# A nanobody on a tryptophan-rich face: reading the interface one substitution at a time

Target, an Activator of Hsp90 ATPase 1 family protein from Sphingobacteriaceae, possibly one domain of it: MKNQICVTAQMLIRKPVEQVFQAFIDPAITVHFWFTKSSGKLETGKTIIWEWEMYAVKSTVKVKDIITNEKITVRWGPPETLVEFNFKSLSIDRTYVTIYQKDFQQSGD

Starting binder, a nanobody of 114 residues: DVQLQESGGGLVQAGGSLRLSCAASGSDDFGLLMGWWRQAPGKEREFVALILGFVIMRLADSVKGRFTISIDSAENTLALQMNRLKPEDTAVYYCFADRGGDYWGQGTQVTVSS

Predicted structure:
Amino acid sequence: MKNQICVTAQMLIRKPVEQVFQAFIDPAITVHFWFTKSSGKLETGKTIIWEWEMYAVKSTVKVKDIITNEKITVRWGPPETLVEFNFKSLSIDRTYVTIYQKDFQQSGD
Amino acid sequence: DVQLQESGGGLVQAGGSLRLSCAASGSDDFGLLMGWWRQAPGKEREFVALILGFVIMRLADSVKGRFTISIDSAENTLALQMNRLKPEDTAVYYCFADRGGDYWGQGTQVTVSS
Repeated sequence: MKNQICVTAQMLIRKPVEQVFQAFIDPAITVHFWFTKSSGKLETGKTIIWEWEMYAVKSTVKVKDIITNEKITVRWGPPETLVEFNFKSLSIDRTYVTIYQKDFQQSGD
Repeated sequence: DVQLQESGGGLVQAGGSLRLSCAASGSDDFGLLMGWWRQAPGKEREFVALILGFVIMRLADSVKGRFTISIDSAENTLALQMNRLKPEDTAVYYCFADRGGDYWGQGTQVTVSS
């Protein structure tokens, strides 16, 4: 199970890569399309709490790496998995986003 | 108010693959808690997979390594990719969403022959 790699999203977004990347970094933007609350911006080495208040769900997001306009890597749990957000500029106004999730565990849910 | 419509079911031989899709009408919000359940003849509906936006929250033990759940922006749908199918995967597959209540699709039949 630890070797399973899942593509959880593939998205073509008609915006420059800088703008798309910031939408995932800055919770002032992200709360409009994903979680409802965040304890802060994503920063390498920080632990951030994301909340979906309507579901009473809180997730711990440990930021492992940020490569500006290219990649965000976090450890997300519980149970912890590794999640990679990949950003590829296809043109001045088109960005392809691929999200991978891996390191699934067999712990009791 | 969310309306869910499944597609992609059918007959497949054991070891084969199918991709199910679920279109969510009445909302374009893919940040919802969504998933798939299934029901085999004479059995209770059972959990298959759950996703919250862009992250898989849970996969049933019986499908881990074989099934993947994802958002497909080109089709604006939730997808269930089913690989290495077994006869025991035969069931009606239901799309699920939680948005202030439980919403279910009508189901799509998957039949896996040996």

Every structure and every outcome in this talk was computed by a model; none was measured in an experiment. Residues are numbered sequentially along each chain, so the nanobody numbers are not those of a standard antibody scheme.

## The site

The nanobody sat across a strand-rich face of the target. One target strand, C6 to M11, ran beside the binder's framework, where I71 and S73 paired backbone to backbone with T8 and Q10. Beyond it lay a greasy, aromatic surface built from W34, W50, W52, W76, V83 and I99, with Y55 on a neighboring helix.

Most of the binder's contacts came from CDR2. L52 lay against W52 and Y55, F54 reached A9, M11, F24, F33, W34 and I99, V55 touched W34, W76 and V83, and I56 sat among C6, T8 and F104. From the other loops, L33 in CDR1 and D98 in CDR3 both met Y55.

## The CDR2 tip, from G53 to M57

We begin at binder position 56, with the substitution I56D. Summary for I56D: a large predicted setback. The isoleucine had rested on target residues C6, T8 and F104, while its backbone hydrogen-bonded to Q101. With aspartate, the model could not settle on a placement, so there were no new contacts to read. A likely reason is that a negative charge suits this mostly nonpolar pocket badly. The starting design stayed the best design so far.

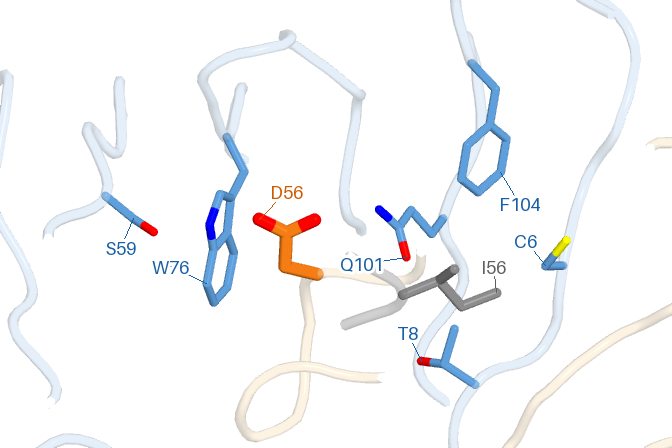
I56D on the binder, laid onto the earlier design's pose, with the old side chain in gray, the new one in orange and target residues including C6, T8, Q101 and F104 in blue. These views use one predicted model apiece and draw its polar contacts as dashes; a bond that most other predictions lack is treated as absent in the text.

The next candidate, also built on the starting design, carried G53H. Against the running best, G53H was predicted to leave the binder a much poorer one. Glycine 53 had made only slight contact with the target's W34. Histidine put a bulky ring there, and the model no longer gave a trustworthy pose. Perhaps there was simply no room for a side chain so close to the target. The starting design was kept.

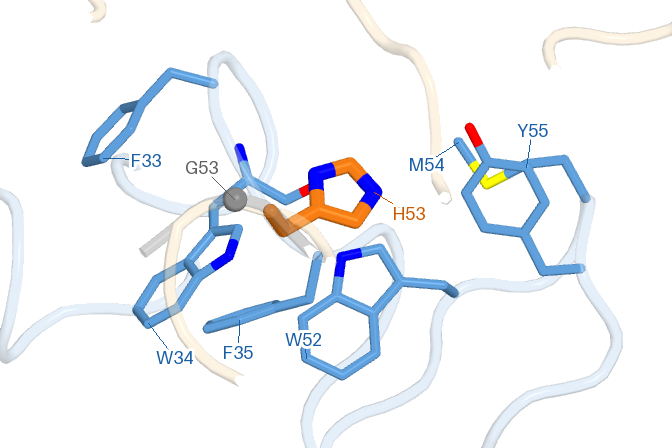
G53H on the binder, laid onto the earlier design's pose, near target residues W34, W52 and Y55.

Back at position 56, a gentler substitution: I56L. From what the model says, I56L likely diminishes binding, and by a wide margin. Leucine is as greasy as isoleucine and the same size, yet the pose again became unreliable. The old contacts with C6, T8 and F104 don't explain so large a drop. At most, we can infer that the side chain's shape mattered here as well as its polarity. Again, the starting design stood.

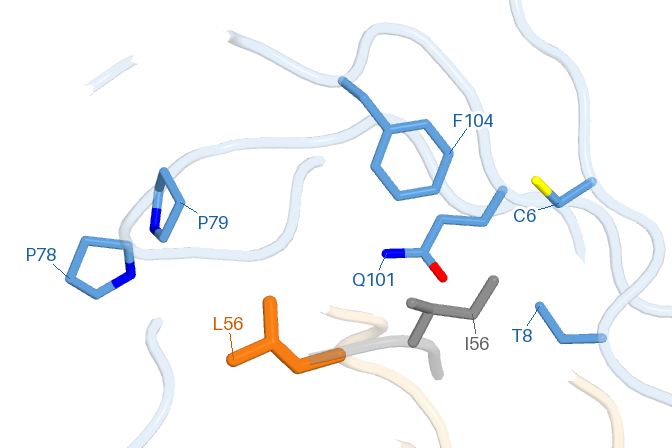
I56L on the binder, laid onto the earlier design's pose, near target residues C6, T8, Q101 and F104.

One position earlier in the loop came V55M. Summary for V55M: a predicted improvement. Valine 55 had touched the target's W34, W76 and V83; methionine kept all three and added W50. Its longer, flexible, nonpolar chain probably covered more of the tryptophan surface. Elsewhere, the binder's M57 now met the target's V57, while the binder's R84 came near K2, a pairing of like charges that should not help. V55M was carried forward as the best design so far.

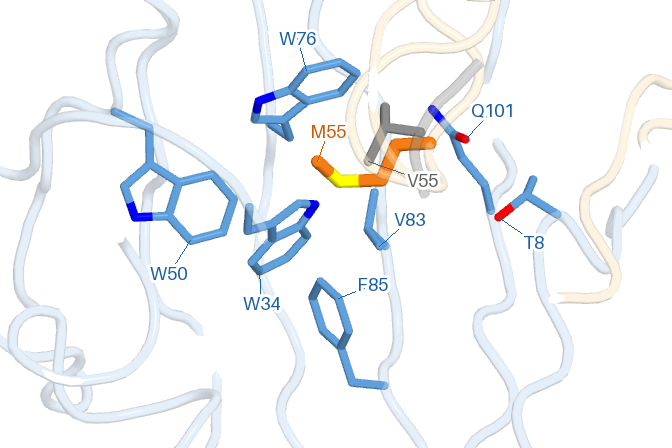
V55M on the binder, near target residues W34, W50, W76 and V83.

On that new background came I56F. Against the running best, I56F was predicted to leave the binder far poorer. Phenylalanine is nonpolar, as isoleucine is, but larger and flat, and the model lost its confident placement. The extra bulk may not have fitted beside C6, T8 and F104. The V55M design remained the best.

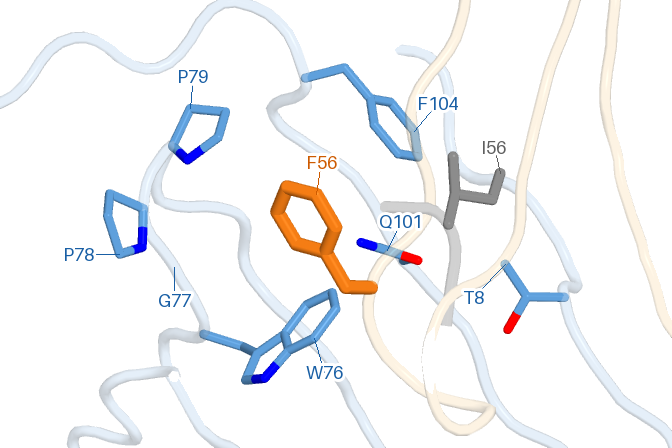
I56F on the binder, laid onto the earlier design's pose, near target residues T8, W76, Q101 and F104.

At the next residue along, the candidate was M57T. From what the model says, M57T likely diminishes binding severely. Methionine 57 had rested against the target's V57. Threonine is shorter and more polar, so it was probably a weaker partner for that valine, although losing one contact seems a small cause for a pose the model could no longer place with confidence. The V55M design was kept.

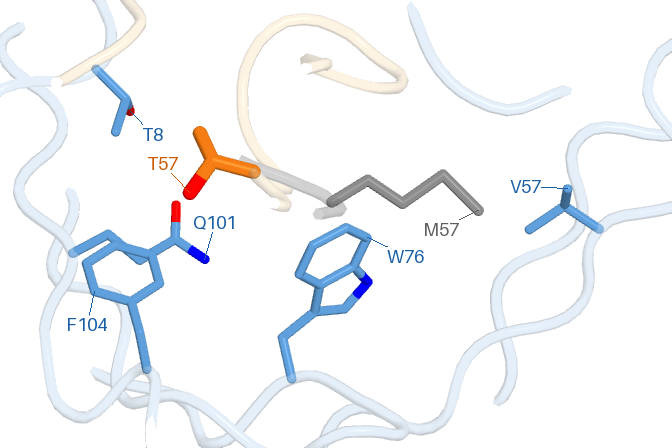
M57T on the binder, laid onto the earlier design's pose, near target residues V57, W76 and Q101.

## CDR1 beside Y55

The substitution L32Y moved attention to CDR1. Summary for L32Y: a neutral change, as predicted. In the V55M design, leucine 32 lay against the target's Y55; tyrosine made only a glancing contact with it. The binder's R84 also no longer sat close to K2. That relief may have offset the weaker contact, but the model does not separate the two. With no gain to carry forward, the V55M design stayed in place.

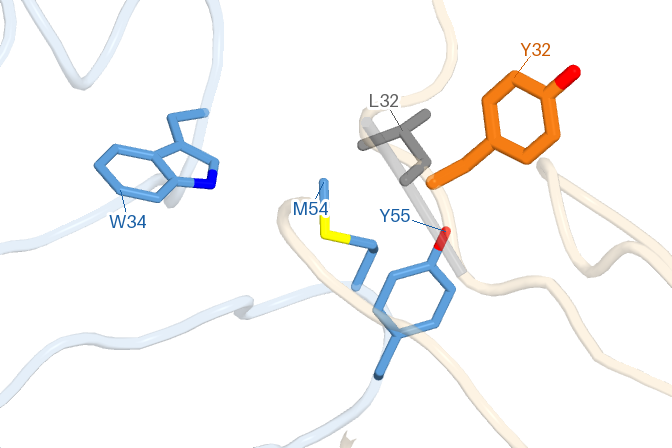
L32Y on the binder, near target residues W34, M54 and Y55.

## Between T8 and the greasy core

Position 56 returned with I56E. Against the running best, I56E was predicted to leave the binder much poorer. Glutamate has a longer chain than aspartate but the same negative charge, and it too left no dependable pose. Charge beside C6 and F104 is again the plainest suspect. The V55M design held.

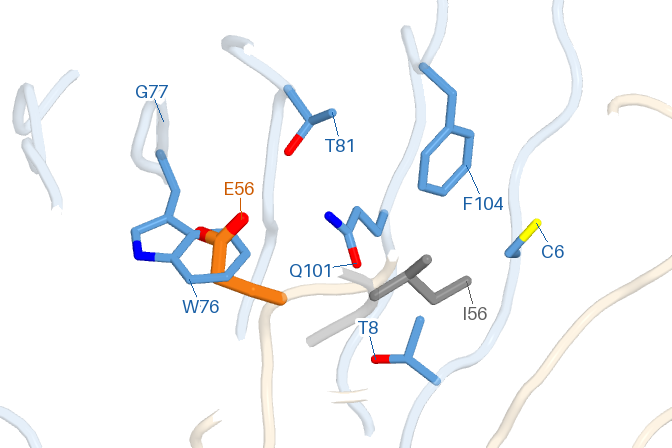
I56E on the binder, laid onto the earlier design's pose, near target residues C6, T8, Q101 and F104.

Then came F54W, in the middle of the loop. From what the model says, F54W likely diminishes binding by a large amount. Phenylalanine 54 had been in contact with A9, M11, W34 and I99, with its backbone hydrogen-bonded to T8. Tryptophan is also aromatic and nonpolar, but bigger, and the model could not place the result confidently. Too much size for the space is a reasonable inference. The best design so far did not change.

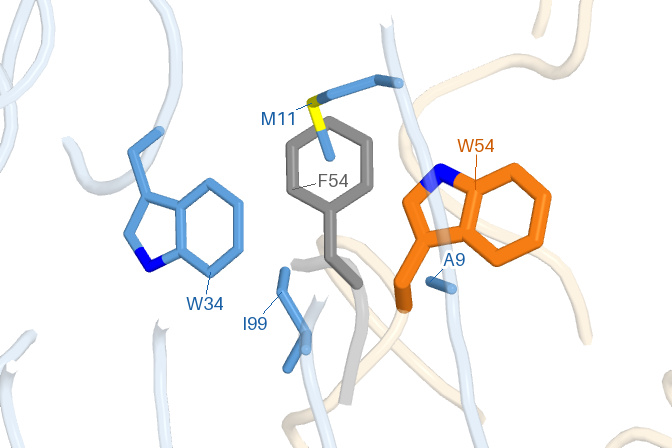
F54W on the binder, near target residues A9, M11, W34 and I99.

The candidate after that was I56P. Summary for I56P: a large predicted setback. Proline has no backbone NH to offer and restricts the chain, so it may have disturbed a loop residue whose backbone bonded to Q101. No reliable pose emerged to test that idea. The V55M design was retained.

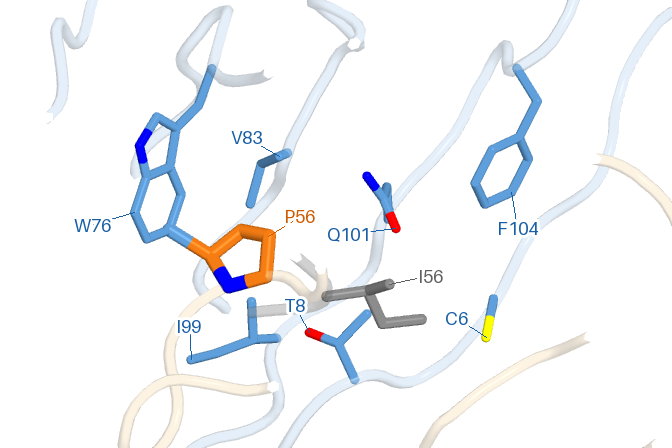
I56P on the binder, near target residues C6, T8, Q101 and F104.

## L52 against W52, Y55 and V57

At position 52, the substitution was L52T. Against the running best, L52T was predicted to leave the binder far poorer. Leucine had covered the target's W52, Y55 and V57. Threonine gained a hydrogen bond to W52, a backbone hydrogen bond to W34 and contact with W76, but lost Y55 and V57. The framework's I71 and S73 also lost their backbone pairing with Q10. It seems that the new polar contacts did not make up for the lost nonpolar cover and strand pairing. The V55M design stayed the best.

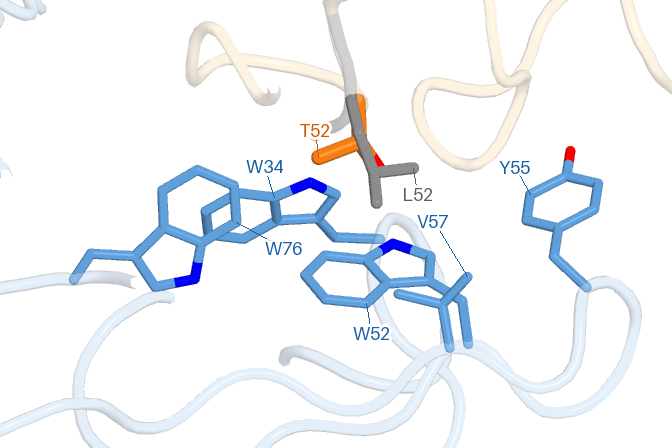
L52T on the binder, near target residues W34, W52, Y55, V57 and W76.

Its neighbor in the series was L52E. From what the model says, L52E likely diminishes binding, again heavily. Here a charged side chain replaced a greasy one facing W52, Y55 and V57, and the placement became uncertain. A negative charge against that nonpolar surface is the probable problem. Nothing was carried forward.

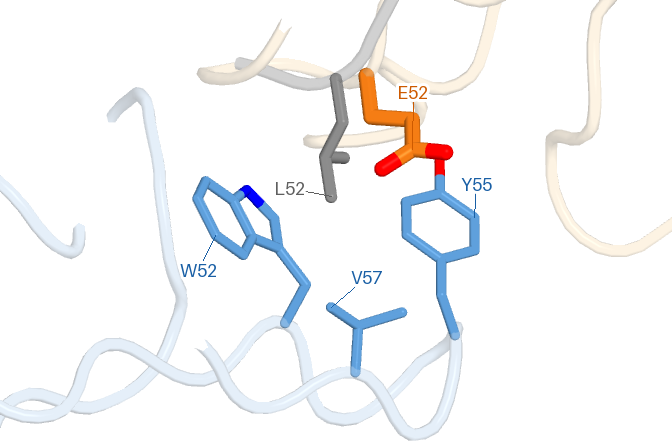
L52E on the binder, laid onto the earlier design's pose, near target residues W52, Y55 and V57.

A closer relative followed: L52I. Summary for L52I: a large predicted setback. Isoleucine has leucine's size and greasiness but branches nearer the backbone. Even so, the model found no convincing pose. The contacts alone don't account for this; shape is the only plain difference to point to. The V55M design was still the one to beat.

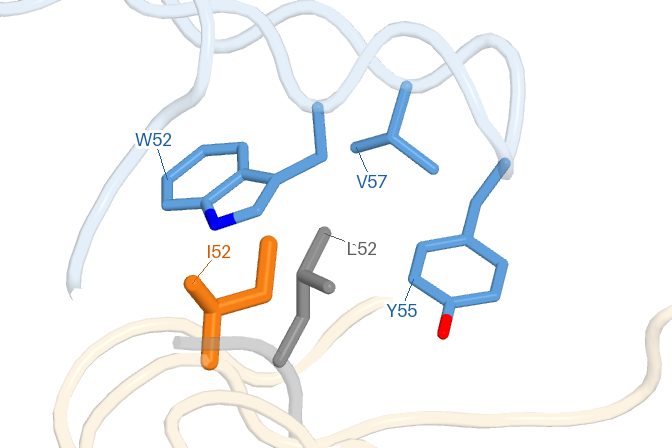
L52I on the binder, near target residues W52, Y55 and V57.

## F54 and the loop around it

The next candidate stripped the side chain from position 54: F54G. Against the running best, F54G was predicted to leave the binder a poorer one. Phenylalanine's contacts with M11, W34 and I99 disappeared, and glycine only grazed T8 and A9. The whole binder also took up a different pose. Glycine has no side chain to fill a greasy space, which probably explains much of the loss. The V55M design was kept.

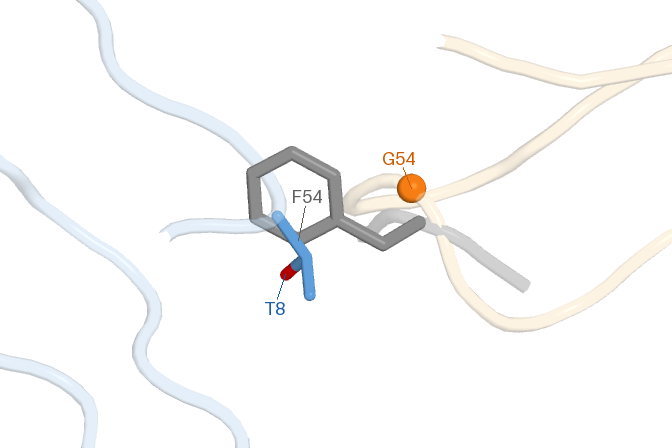
F54G on the binder, with the old binder laid onto the new pose, near target residue T8.

At the same position came F54L. From what the model says, F54L likely has no real effect on binding. Leucine kept the backbone hydrogen bond to T8 and the contacts with A9, M11 and I99, giving up only W34. The binder's R84 also moved away from K2. A medium-sized nonpolar side chain seemed to be enough here, with or without an aromatic ring. The V55M design stayed, with its phenylalanine.

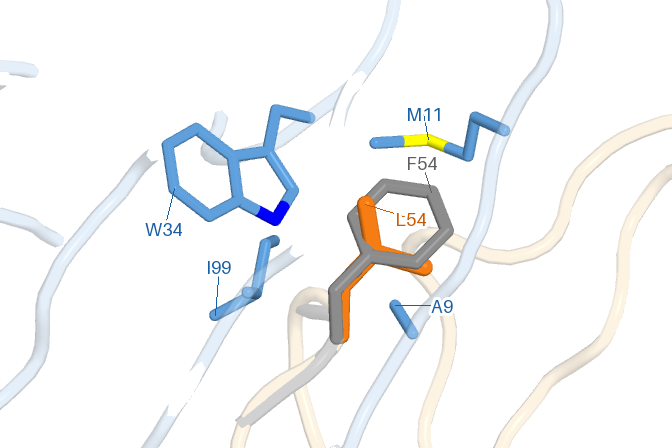
F54L on the binder, near target residues A9, M11, W34 and I99.

Near the start of the loop, the substitution was I51L. Summary for I51L: a predicted improvement. Yet residue 51 only brushed the target's T8, both before and after. The changes lay elsewhere: framework residue I71 now touched A9, and R84 no longer crowded K2. Losing that like-charge contact cannot be the whole story, since F54L lost it too without gaining. The cause remains open. I51L joined V55M in the best design so far.

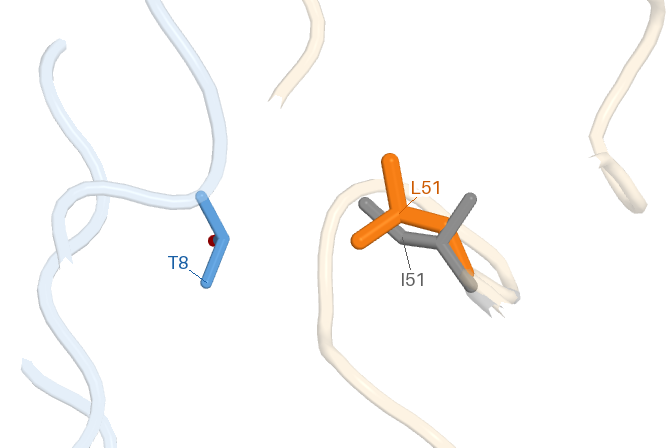
I51L on the binder, near target residue T8.

On this double-substituted background came G53A. Against the running best, G53A was predicted to leave the binder far poorer. Glycine 53 now hydrogen-bonded to W34 through its backbone. Alanine adds just one methyl group, yet the confident pose was gone. As with histidine, the likely reading is that this spot had little room for any side chain. G53A was not carried forward.

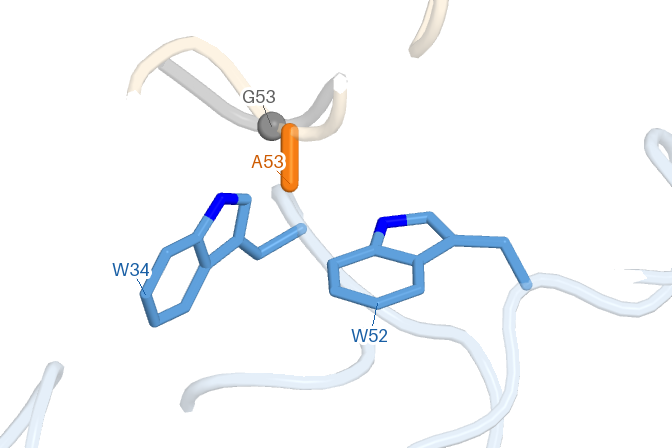
G53A on the binder, laid onto the earlier design's pose, near target residues W34 and W52.

## The design that remained

The overall best was therefore the starting nanobody with V55M/I51L, predicted to be far better than the start, with moderate confidence in its interface.

Final binder: DVQLQESGGGLVQAGGSLRLSCAASGSDDFGLLMGWWRQAPGKEREFVALLLGFMIMRLADSVKGRFTISIDSAENTLALQMNRLKPEDTAVYYCFADRGGDYWGQGTQVTVSS

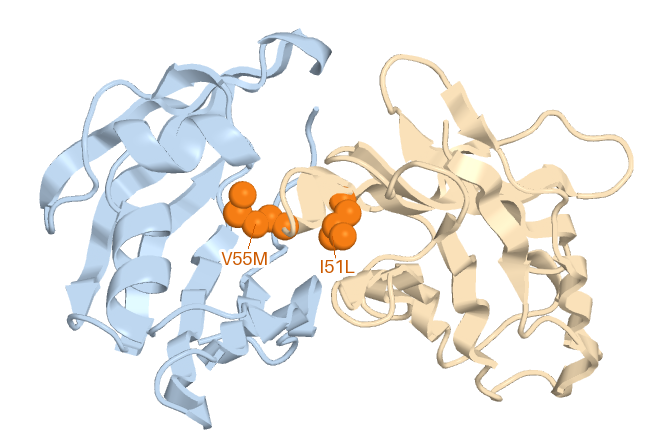
The whole final complex, with the target in pale blue, the binder in pale orange and the side chains that differ from the start as orange spheres.

## What this target wants from a binder

The predictions favor a nonpolar CDR2 laid over the target's tryptophans, held beside the C6 to M11 strand by framework backbone pairing.

Position 55 favored a long, flexible, nonpolar side chain: methionine reached W34, W50, W76 and V83, and in the final model W52 too. Position 54 favored a medium-sized nonpolar one. Phenylalanine and leucine came out about level, glycine left the space empty, and tryptophan was probably too large.

Positions 52 and 56 were the least forgiving. Leucine at 52 and isoleucine at 56 outranked every replacement tried, including close relatives, so the predictions favor leaving both alone and, above all, keeping negative charge away from them. Position 53 favored glycine, since neither histidine nor alanine was tolerated. Methionine at 57 looked worth keeping, though only threonine was tested against it.

Position 32 looked more permissive, with leucine and tyrosine nearly equal. Leucine at 51 helped for reasons the contacts leave unclear. L33 and D98, both on Y55, were never varied, so their importance is still an open question.